The target is DNA polymerase III subunit epsilon from Rothia.

Target sequence: MSWIDAPRATFDLETTGVDVTTARIVTASLLLLNPDGSVQRAGEWLANPGIEIPEGAASVHGITTEYARSHGQPAQQVIWEVAGAIGSLFLDGIPVIAFNAAYDFSVLHHEMLRYNIAHGELPAGHILDPYVIHKHVIPRKRGNRKLETLTAEHGVVLENAHTSKADALAAERLLVKLAERFPEIATDAAALHTHQVQWSLDQARDFQDWLRTKPGKENEVIDGRWPIRR

Starting minibinder: VRSISWFEDEDEFMALLRFFRRFLSKAKKRGDDEITDESIDSLLYFLRTLAAKAAASGFDRVEAIVLKLIRELLRLRERRRRR

Backbone model:
């Protein structure tokens, strides 16, 4: 059965920074979707990360240190709830969509380690990453592959843009548009997950090789591990 | 509210407990080096929070299951301390 004809979830995080080993979750959104793409269940979390949210991160997602301290739930509780929700989906064979999933799932992995949750490990499950998939089906693209850019290019229209929930939904809508254009990705979720592992490695190697042709970047290293960088 | 949170629907709340029951089942096995006292205490912290949420929502079945899990986990921690 193709993932597009079945229930599926979509997941997005906003965090304190780009380093997956030190970043703390600020918001999480997890939506369970019916086969027709309508929202069956929505989870939204605001965490108090217990550290300062740098201005650069706050400018992107709009959550200040003061706001998270005053309104966020304890980080340990949020991480357990998110891990439990995703873990339950994986145990049910429901795939989780996340744009640039290696970032989100690596952050979650390290947060789980930080709070002694299941040794950082979720049950085996399938992840579908519109970023990795897009780069596979359209390998030569001018400009960036940011979610906002790709959704605009592929005709994804969402109300309430620039929220974590909207970004999570946009990632799923983008993947549906890609599957309409490239039917070969409308396949079994387990098979597509396995392909992405190799696609991510190949993409990172190609990008690294390209960077190494540039002045000052001859020793650049791009980590292609997917969906988790332990 | 058009959609239901993961912890606001009693049946879905019960489904989510499968992940936590799996962790507890592994923790009961002797010689499982992946299960530490810190991970047991982390799960206890969460289960107490979850029991409070279930009680506040009137989810009696969820609350009963969570309280049972807390008791099982406390017994496990006591056994491990004696080793």
């Amino acid at each position: 059965m193709s993932w597009i004809d079945a229930p599926r979830a979509t997941f997005d995080l906003e965090t304190t920074g780009v380093d997956v080993t030190t970043a703390r979750i600020v918001t999480a959104s997890l939506l369970l979707l019916n086969p027709d793409g309508s929202v069956q269940r929505a989870g939204e979390w605001l965490a108090n990360p217990g550290i300062e949210i740098p201005e650069g991160a706050a400018s992107v997602h709009g959550i200040t240190t003061e706001y998270a301290r005053s309104h966020g739930q304890p980080a340990q509780q949020v991480i357990w709830e998110v891990a439990g929700a995703i873990g339950s989906l994986f145990l049910d064979g429901i795939p989780v969509i996340a744009f640039n999933a290696a970032y989100d799932f690596s952050v979650l992995h390290h947060e789980m380690l930080r709070y002694n949750i299941a040794h950082g490990e979720l049950p085996a499950g399938h992840i579908l990453d519109p970023y990795v998939i897009h780069k596979h089906v359209i390998p030569r693209k001018r400009g960036n592959r940011k979610l906002e850019t790709l959704t605009a290019e592929h005709g994804v229209v969402l109300e309430n843009a620039h929220t974590s929930k909207a970004d999570a939904l946009a990632a799923e809508r983008l993947l549906v548009k890609l599957a309409e254009r490239f039917p070969e990705i409308a396949t079994d979720a387990a098979a597509l997950h396995t392909h992405q592992v190799q696609w991510s490695l190949d993409q990172a190697r190609d990008f690294q090789d390209w960077l190494r042709t540039k002045p000052g970047k001859e020793n650049e290293v791009i980590d292609g591990r997917w969906p988790i960088r332990r | 509210v058009r959609s239901i949170s993961w912890f606001e629907d009693e049946d879905e709340f019960m489904a989510l407990l499968r992940f936590f029951r799996r962790f507890l089942s592994k923790a009961k096995k002797r010689g499982d080096d992946e299960i530490t006292d810190e991970s047991i205490d982390s799960l206890l912290y969460f289960l107490r929070t979850l029991a409070a949420k279930a009680a506040a929502s009137g989810f009696d079945r969820v609350e009963a299951i969570v309280l049972k899990l807390i008791r099982e986990l406390l017994r496990l921690r006591e056994r491990r301390r004696r080793r």

All structures and outcomes here are computed predictions, and none has been confirmed by experiment.

## V1F

The binder's first residue, V1, has no lasting contact with the target, so what happens with V1F? Predicted binding is unchanged. The ring reaches the target's T27 and L46, but two hydrogen bonds disappear elsewhere, perhaps offsetting the gain. The starting design remains the parent.

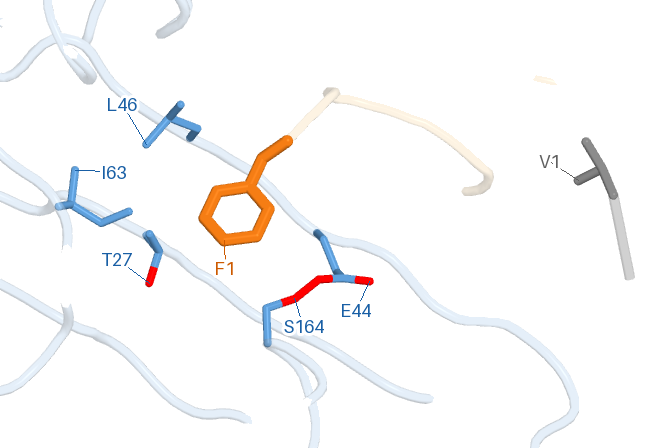
V1F near target T27, L46 and I63, with the old binder overlaid on the new pose, the old side chain gray, the new one orange and the target blue. Here and below, any dashes link polar atoms that lie close in one sampled model; only those that persist from model to model count as bonds in the text.

## E34D

In a binder loop, E34 rests against the target's H119 and hydrogen-bonds to it through the backbone. Does the shorter acid of E34D matter? Predicted binding stays about the same. D34 keeps the contact without the hydrogen bond, suggesting that this bond is dispensable.

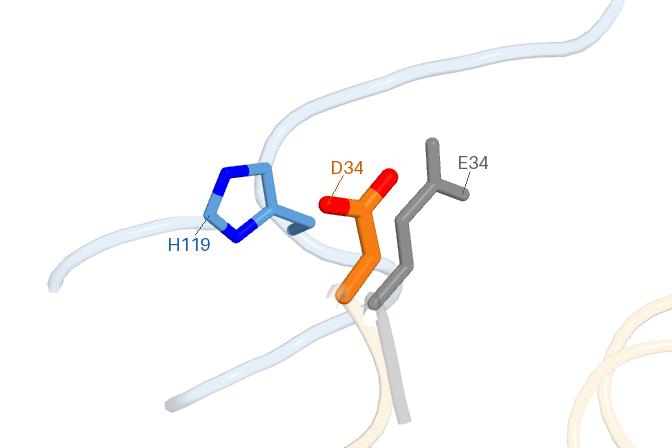
E34D beside target H119.

## R22K

What does R22K do in the binder's first helix, where the arginine leans on the target's L91? It leaves predicted binding unchanged. Lysine touches L91 too, probably because both residues offer a long hydrocarbon stem.

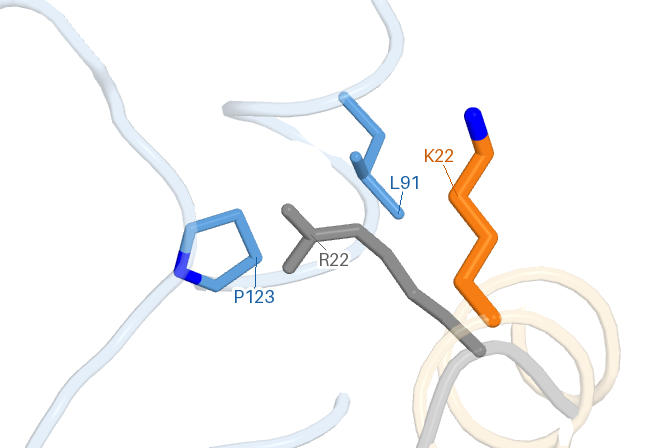
R22K with target L91 and P123.

## F23R

The binder's F23 lies against the target's A118. How does a charged side chain fare there, in F23R? Predicted binding is reduced. R23 finds no stable partner, and a small nonpolar patch likely suits a ring better than a flexible, charged group.

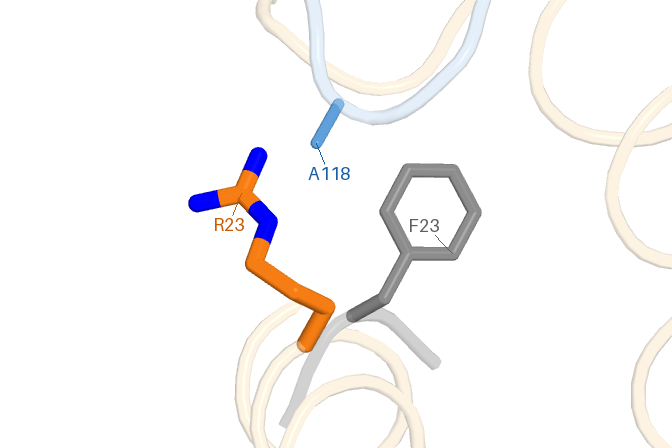
F23R near target A118.

## S42N

On the binder's second helix, S42 hydrogen-bonds to the target's Q76, W80 and Y115 backbone, and touches N116. What comes of S42N? Predicted binding is sharply reduced, and the variant cannot be placed reliably on the target. Asparagine can also form hydrogen bonds, but may be too large for this closely surrounded spot.

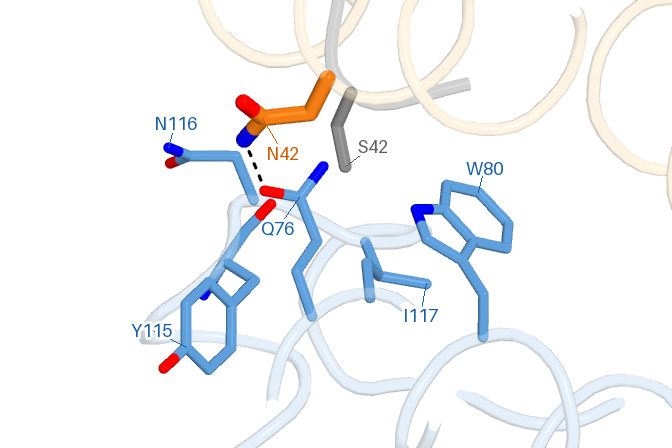
S42N with target Q76, W80, Y115 and N116.

## K53Q

The binder's K53 forms a salt bridge with the target's E81. What if K53Q removes the charge? Predicted binding holds steady. Glutamine only grazes the target's Q77 and E81, so the bridge appears to add little, as is common where water competes for the charges.

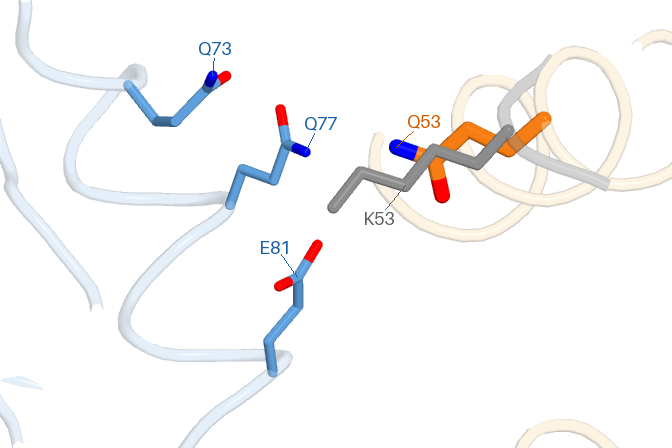
K53Q near target Q77 and E81.

## F19Y

F19, in the binder's first helix, covers the target's G84, G87 and P123. Does adding a hydroxyl through F19Y make a difference? Predicted binding is essentially unchanged. Tyrosine keeps those contacts and adds the target's L91, and the two similar rings seem interchangeable.

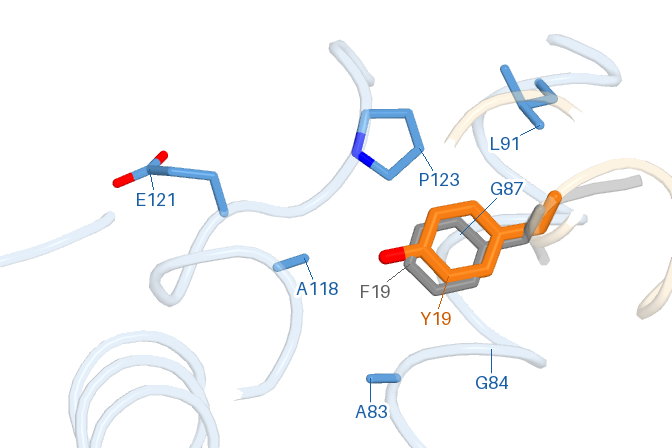
F19Y with target G84, G87, L91 and P123.

## F46T

How does F46T affect the second helix, where the binder's ring meets the target's W80 and E81? Predicted binding comes out about the same. Threonine still touches W80 and now hydrogen-bonds to it, which may make up for the lost bulk.

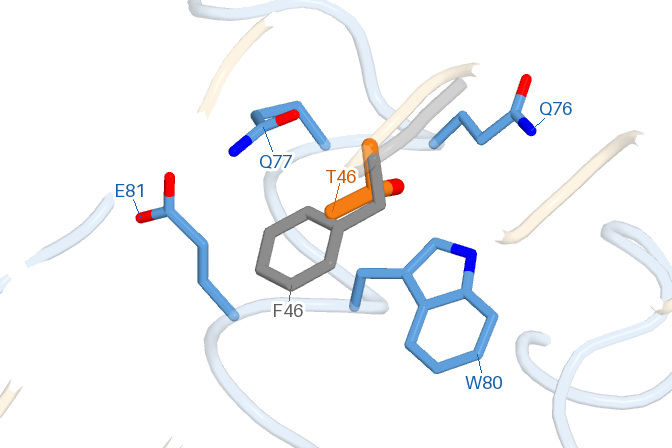
F46T beside target W80 and E81.

## S42D

Can an acid, introduced by S42D, take over the serine's hydrogen bonds to the target's Q76, W80 and Y115? Predicted binding is greatly reduced, with no trustworthy arrangement of the complex. Like asparagine, aspartate is probably too big, and it also lacks the hydroxyl's ability to donate a hydrogen bond.

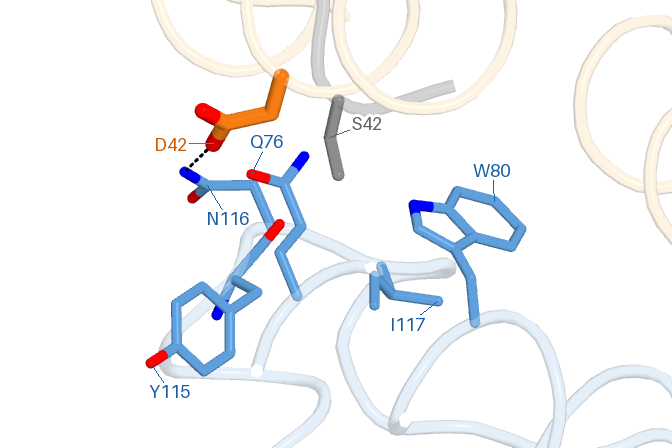
S42D with target Q76, W80, Y115 and N116.

## E38L

Early in the binder's second helix, E38 touches the target's N116. What does the hydrophobic edit E38L bring? The result is reduced predicted binding. Leucine still meets N116, while a few contacts along the binder's first helix vanish. A bulky, greasy group may be a poor neighbour for this polar amide.

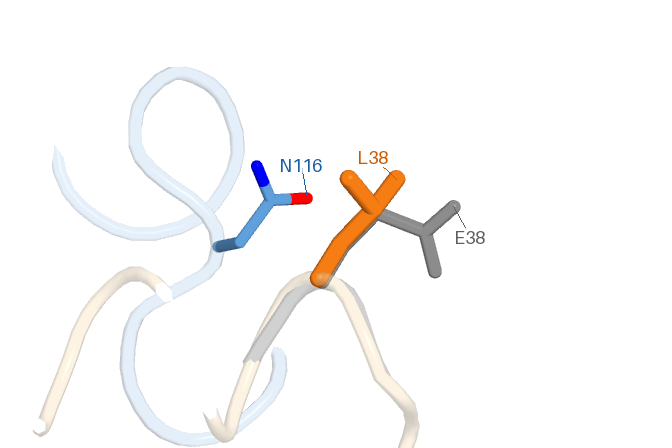
E38L beside target N116.

## F19L

What if F19L replaces the ring over the target's G84, G87 and P123 with a branched chain? Predicted binding is improved, and this variant becomes the parent. Leucine contacts the target's G84, G87 and L91. Glycines leave a helix surface open to close approach, and leucine may fit there more snugly than either ring. The binder's N-terminus also shifts its contacts, though it does much the same in the neutral F46T variant.

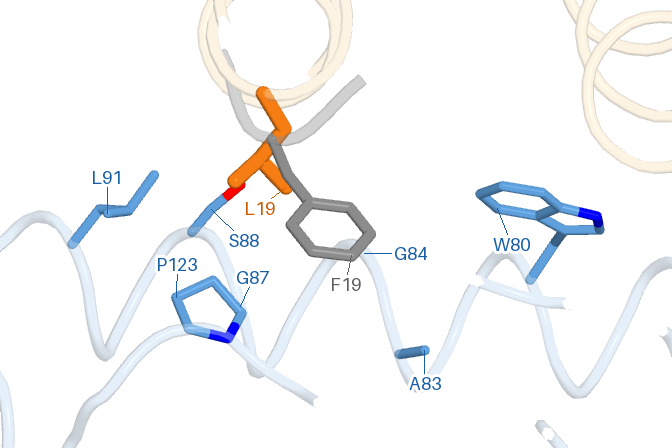
F19L with target G84, G87, L91 and P123.

## Y45F

The binder's Y45 sits against the target's Q76 and Q77. What follows when Y45F removes its hydroxyl? Predicted binding is strongly reduced. Phenylalanine touches the same two glutamines, so the contacts do not explain the drop.

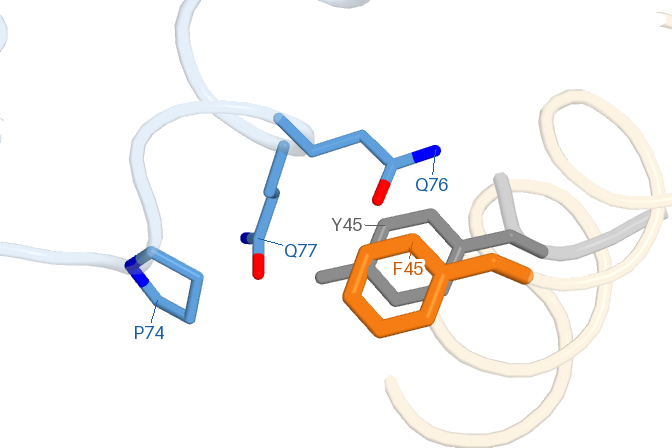
Y45F with target P74, Q76 and Q77.

## S39F

S39, on the binder's second helix, only brushes the target's N116. How does the much larger side chain of S39F fare? This edit improves predicted binding and joins L19 in the parent. The ring reaches the target's H119, likely adding a close nonpolar contact that serine is too short to make.

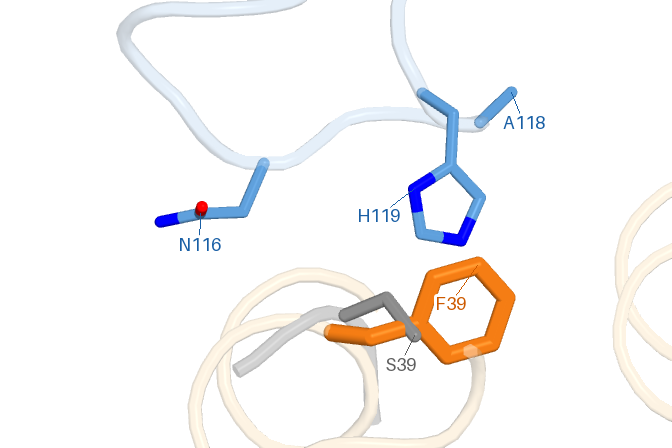
S39F with target N116, A118 and H119.

## L19F with F39 present

The parent's L19 now touches the target's G84, G87, L91 and P123. What does restoring the ring with L19F do? It reduces predicted binding by a wide margin. Phenylalanine meets the same residues, but the binder's F23 loses the target's W80, and its F39 loses H119. The larger side chain may push the binder out of position.

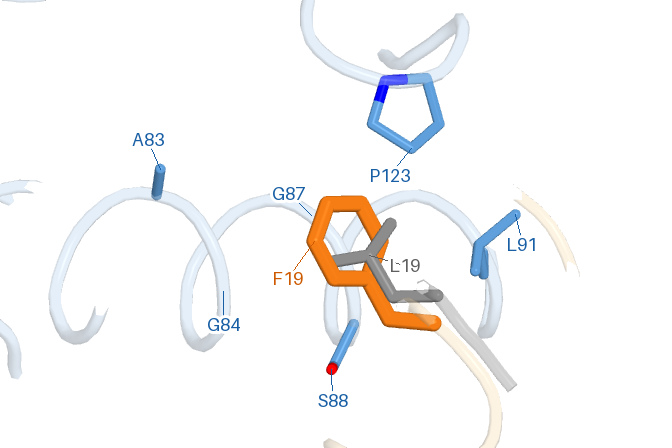
L19F with target G84, G87, L91 and P123.

## L43V

In the binder's second helix, L43 rests on the target's W80. What happens when L43V shortens it? Predicted binding is much reduced. Valine still touches W80, but the binder's S42 loses its backbone hydrogen bond to that residue, and its E34 and F39 loosen their hold on the target's H119. Leucine's reach probably helps seat this whole region, and valine is also less suited to helices.

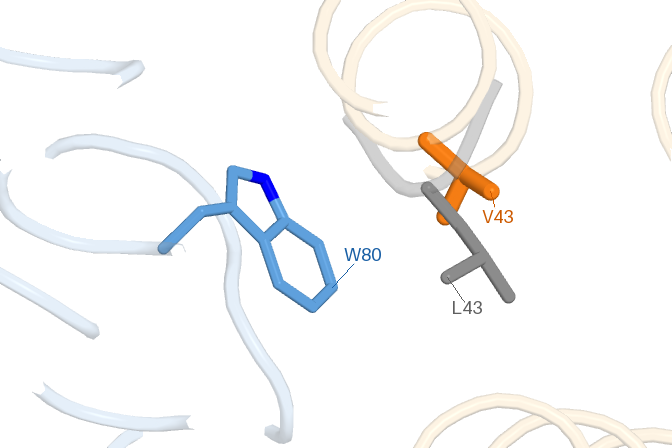
L43V against target W80.

## F20V

The binder's F20 also touches the target's W80, from the first helix. What is the effect of shrinking it with F20V? Predicted binding is improved, so V20 is carried into the parent. Valine makes no persistent target contact, while the binder's R18 gains one with the target's L91. Removing the ring may relieve crowding and let the helix settle.

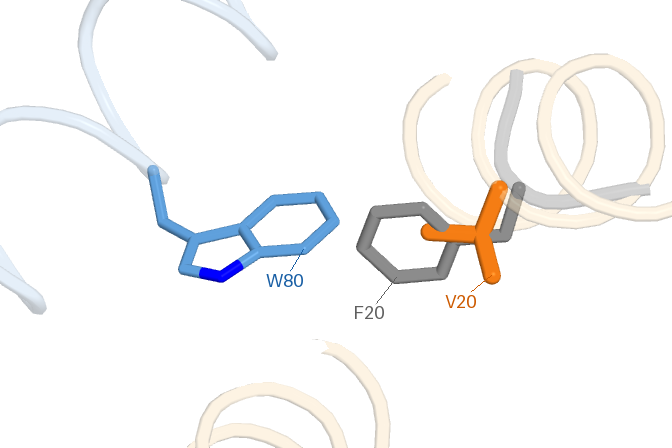
F20V near target W80.

## L19F with V20 present

With a smaller neighbour at binder position 20, how does L19F fare over the target's G84, G87, L91 and P123? Predicted binding is heavily reduced. The ring trades L91 for the target's A83, and the binder loses contacts from R18 and F23, along with a hydrogen bond from E34. The preference for leucine evidently survives the change next door.

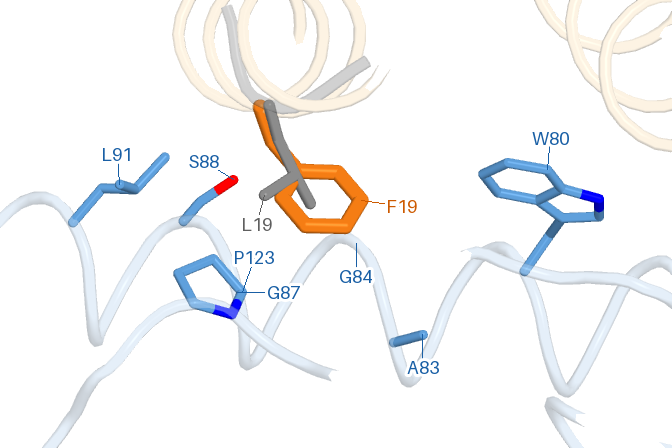
L19F with target A83, G84, G87, L91 and P123.

## E38A

What if E38A trims the binder's glutamate, which touches the target's N116, to a methyl group? Predicted binding shows no real change, and the parent stays. Alanine still reaches N116. The charge seems unnecessary, so leucine's earlier penalty more likely came from its greasy bulk.

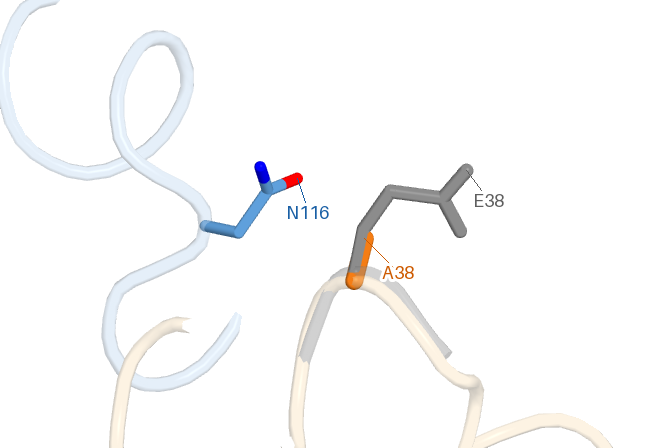
E38A beside target N116.

## What the predictions favor

The best design combines F19L, F20V and S39F. Its predicted binding is greatly improved over the start, and its interface is modelled with confidence.

Final sequence: VRSISWFEDEDEFMALLRLVRRFLSKAKKRGDDEITDEFIDSLLYFLRTLAAKAAASGFDRVEAIVLKLIRELLRLRERRRRR

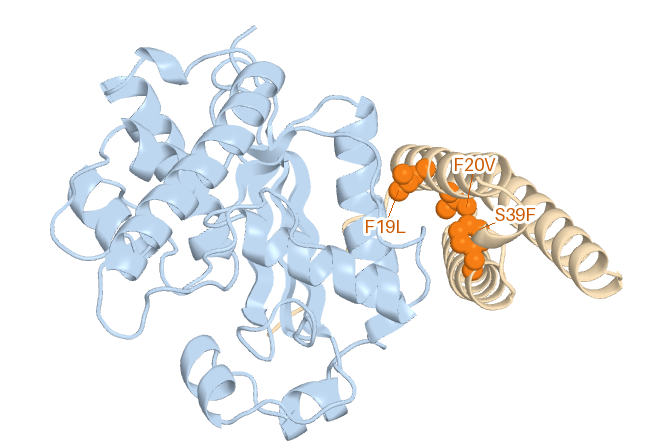
The final complex, with the target pale blue, the binder pale orange and the side chains changed by F19L, F20V and S39F as orange spheres.

The predictions favor a close fit around the target's W80. On the binder's second helix, that means a small serine at 42 for hydrogen bonding, leucine at 43, and tyrosine at 45 against the target's Q76 and Q77. A phenylalanine at binder position 39 extends the interface to the target's H119.

On the first helix, they favor leucine over a ring at 19, facing the target's G84 and G87, a compact valine at 20, and a nonpolar ring at 23. The binder's W6 nestles among the target's L30, L32, W45 and L89, though no variant tests its importance. Binder positions 1, 22, 34, 46 and 53 each tolerate the one substitution tried.

For predicted binding, the things to avoid in the binder are a larger polar residue at 42, shortening 43 to valine, removing the hydroxyl at 45, phenylalanine at 19, arginine at 23 and leucine at 38.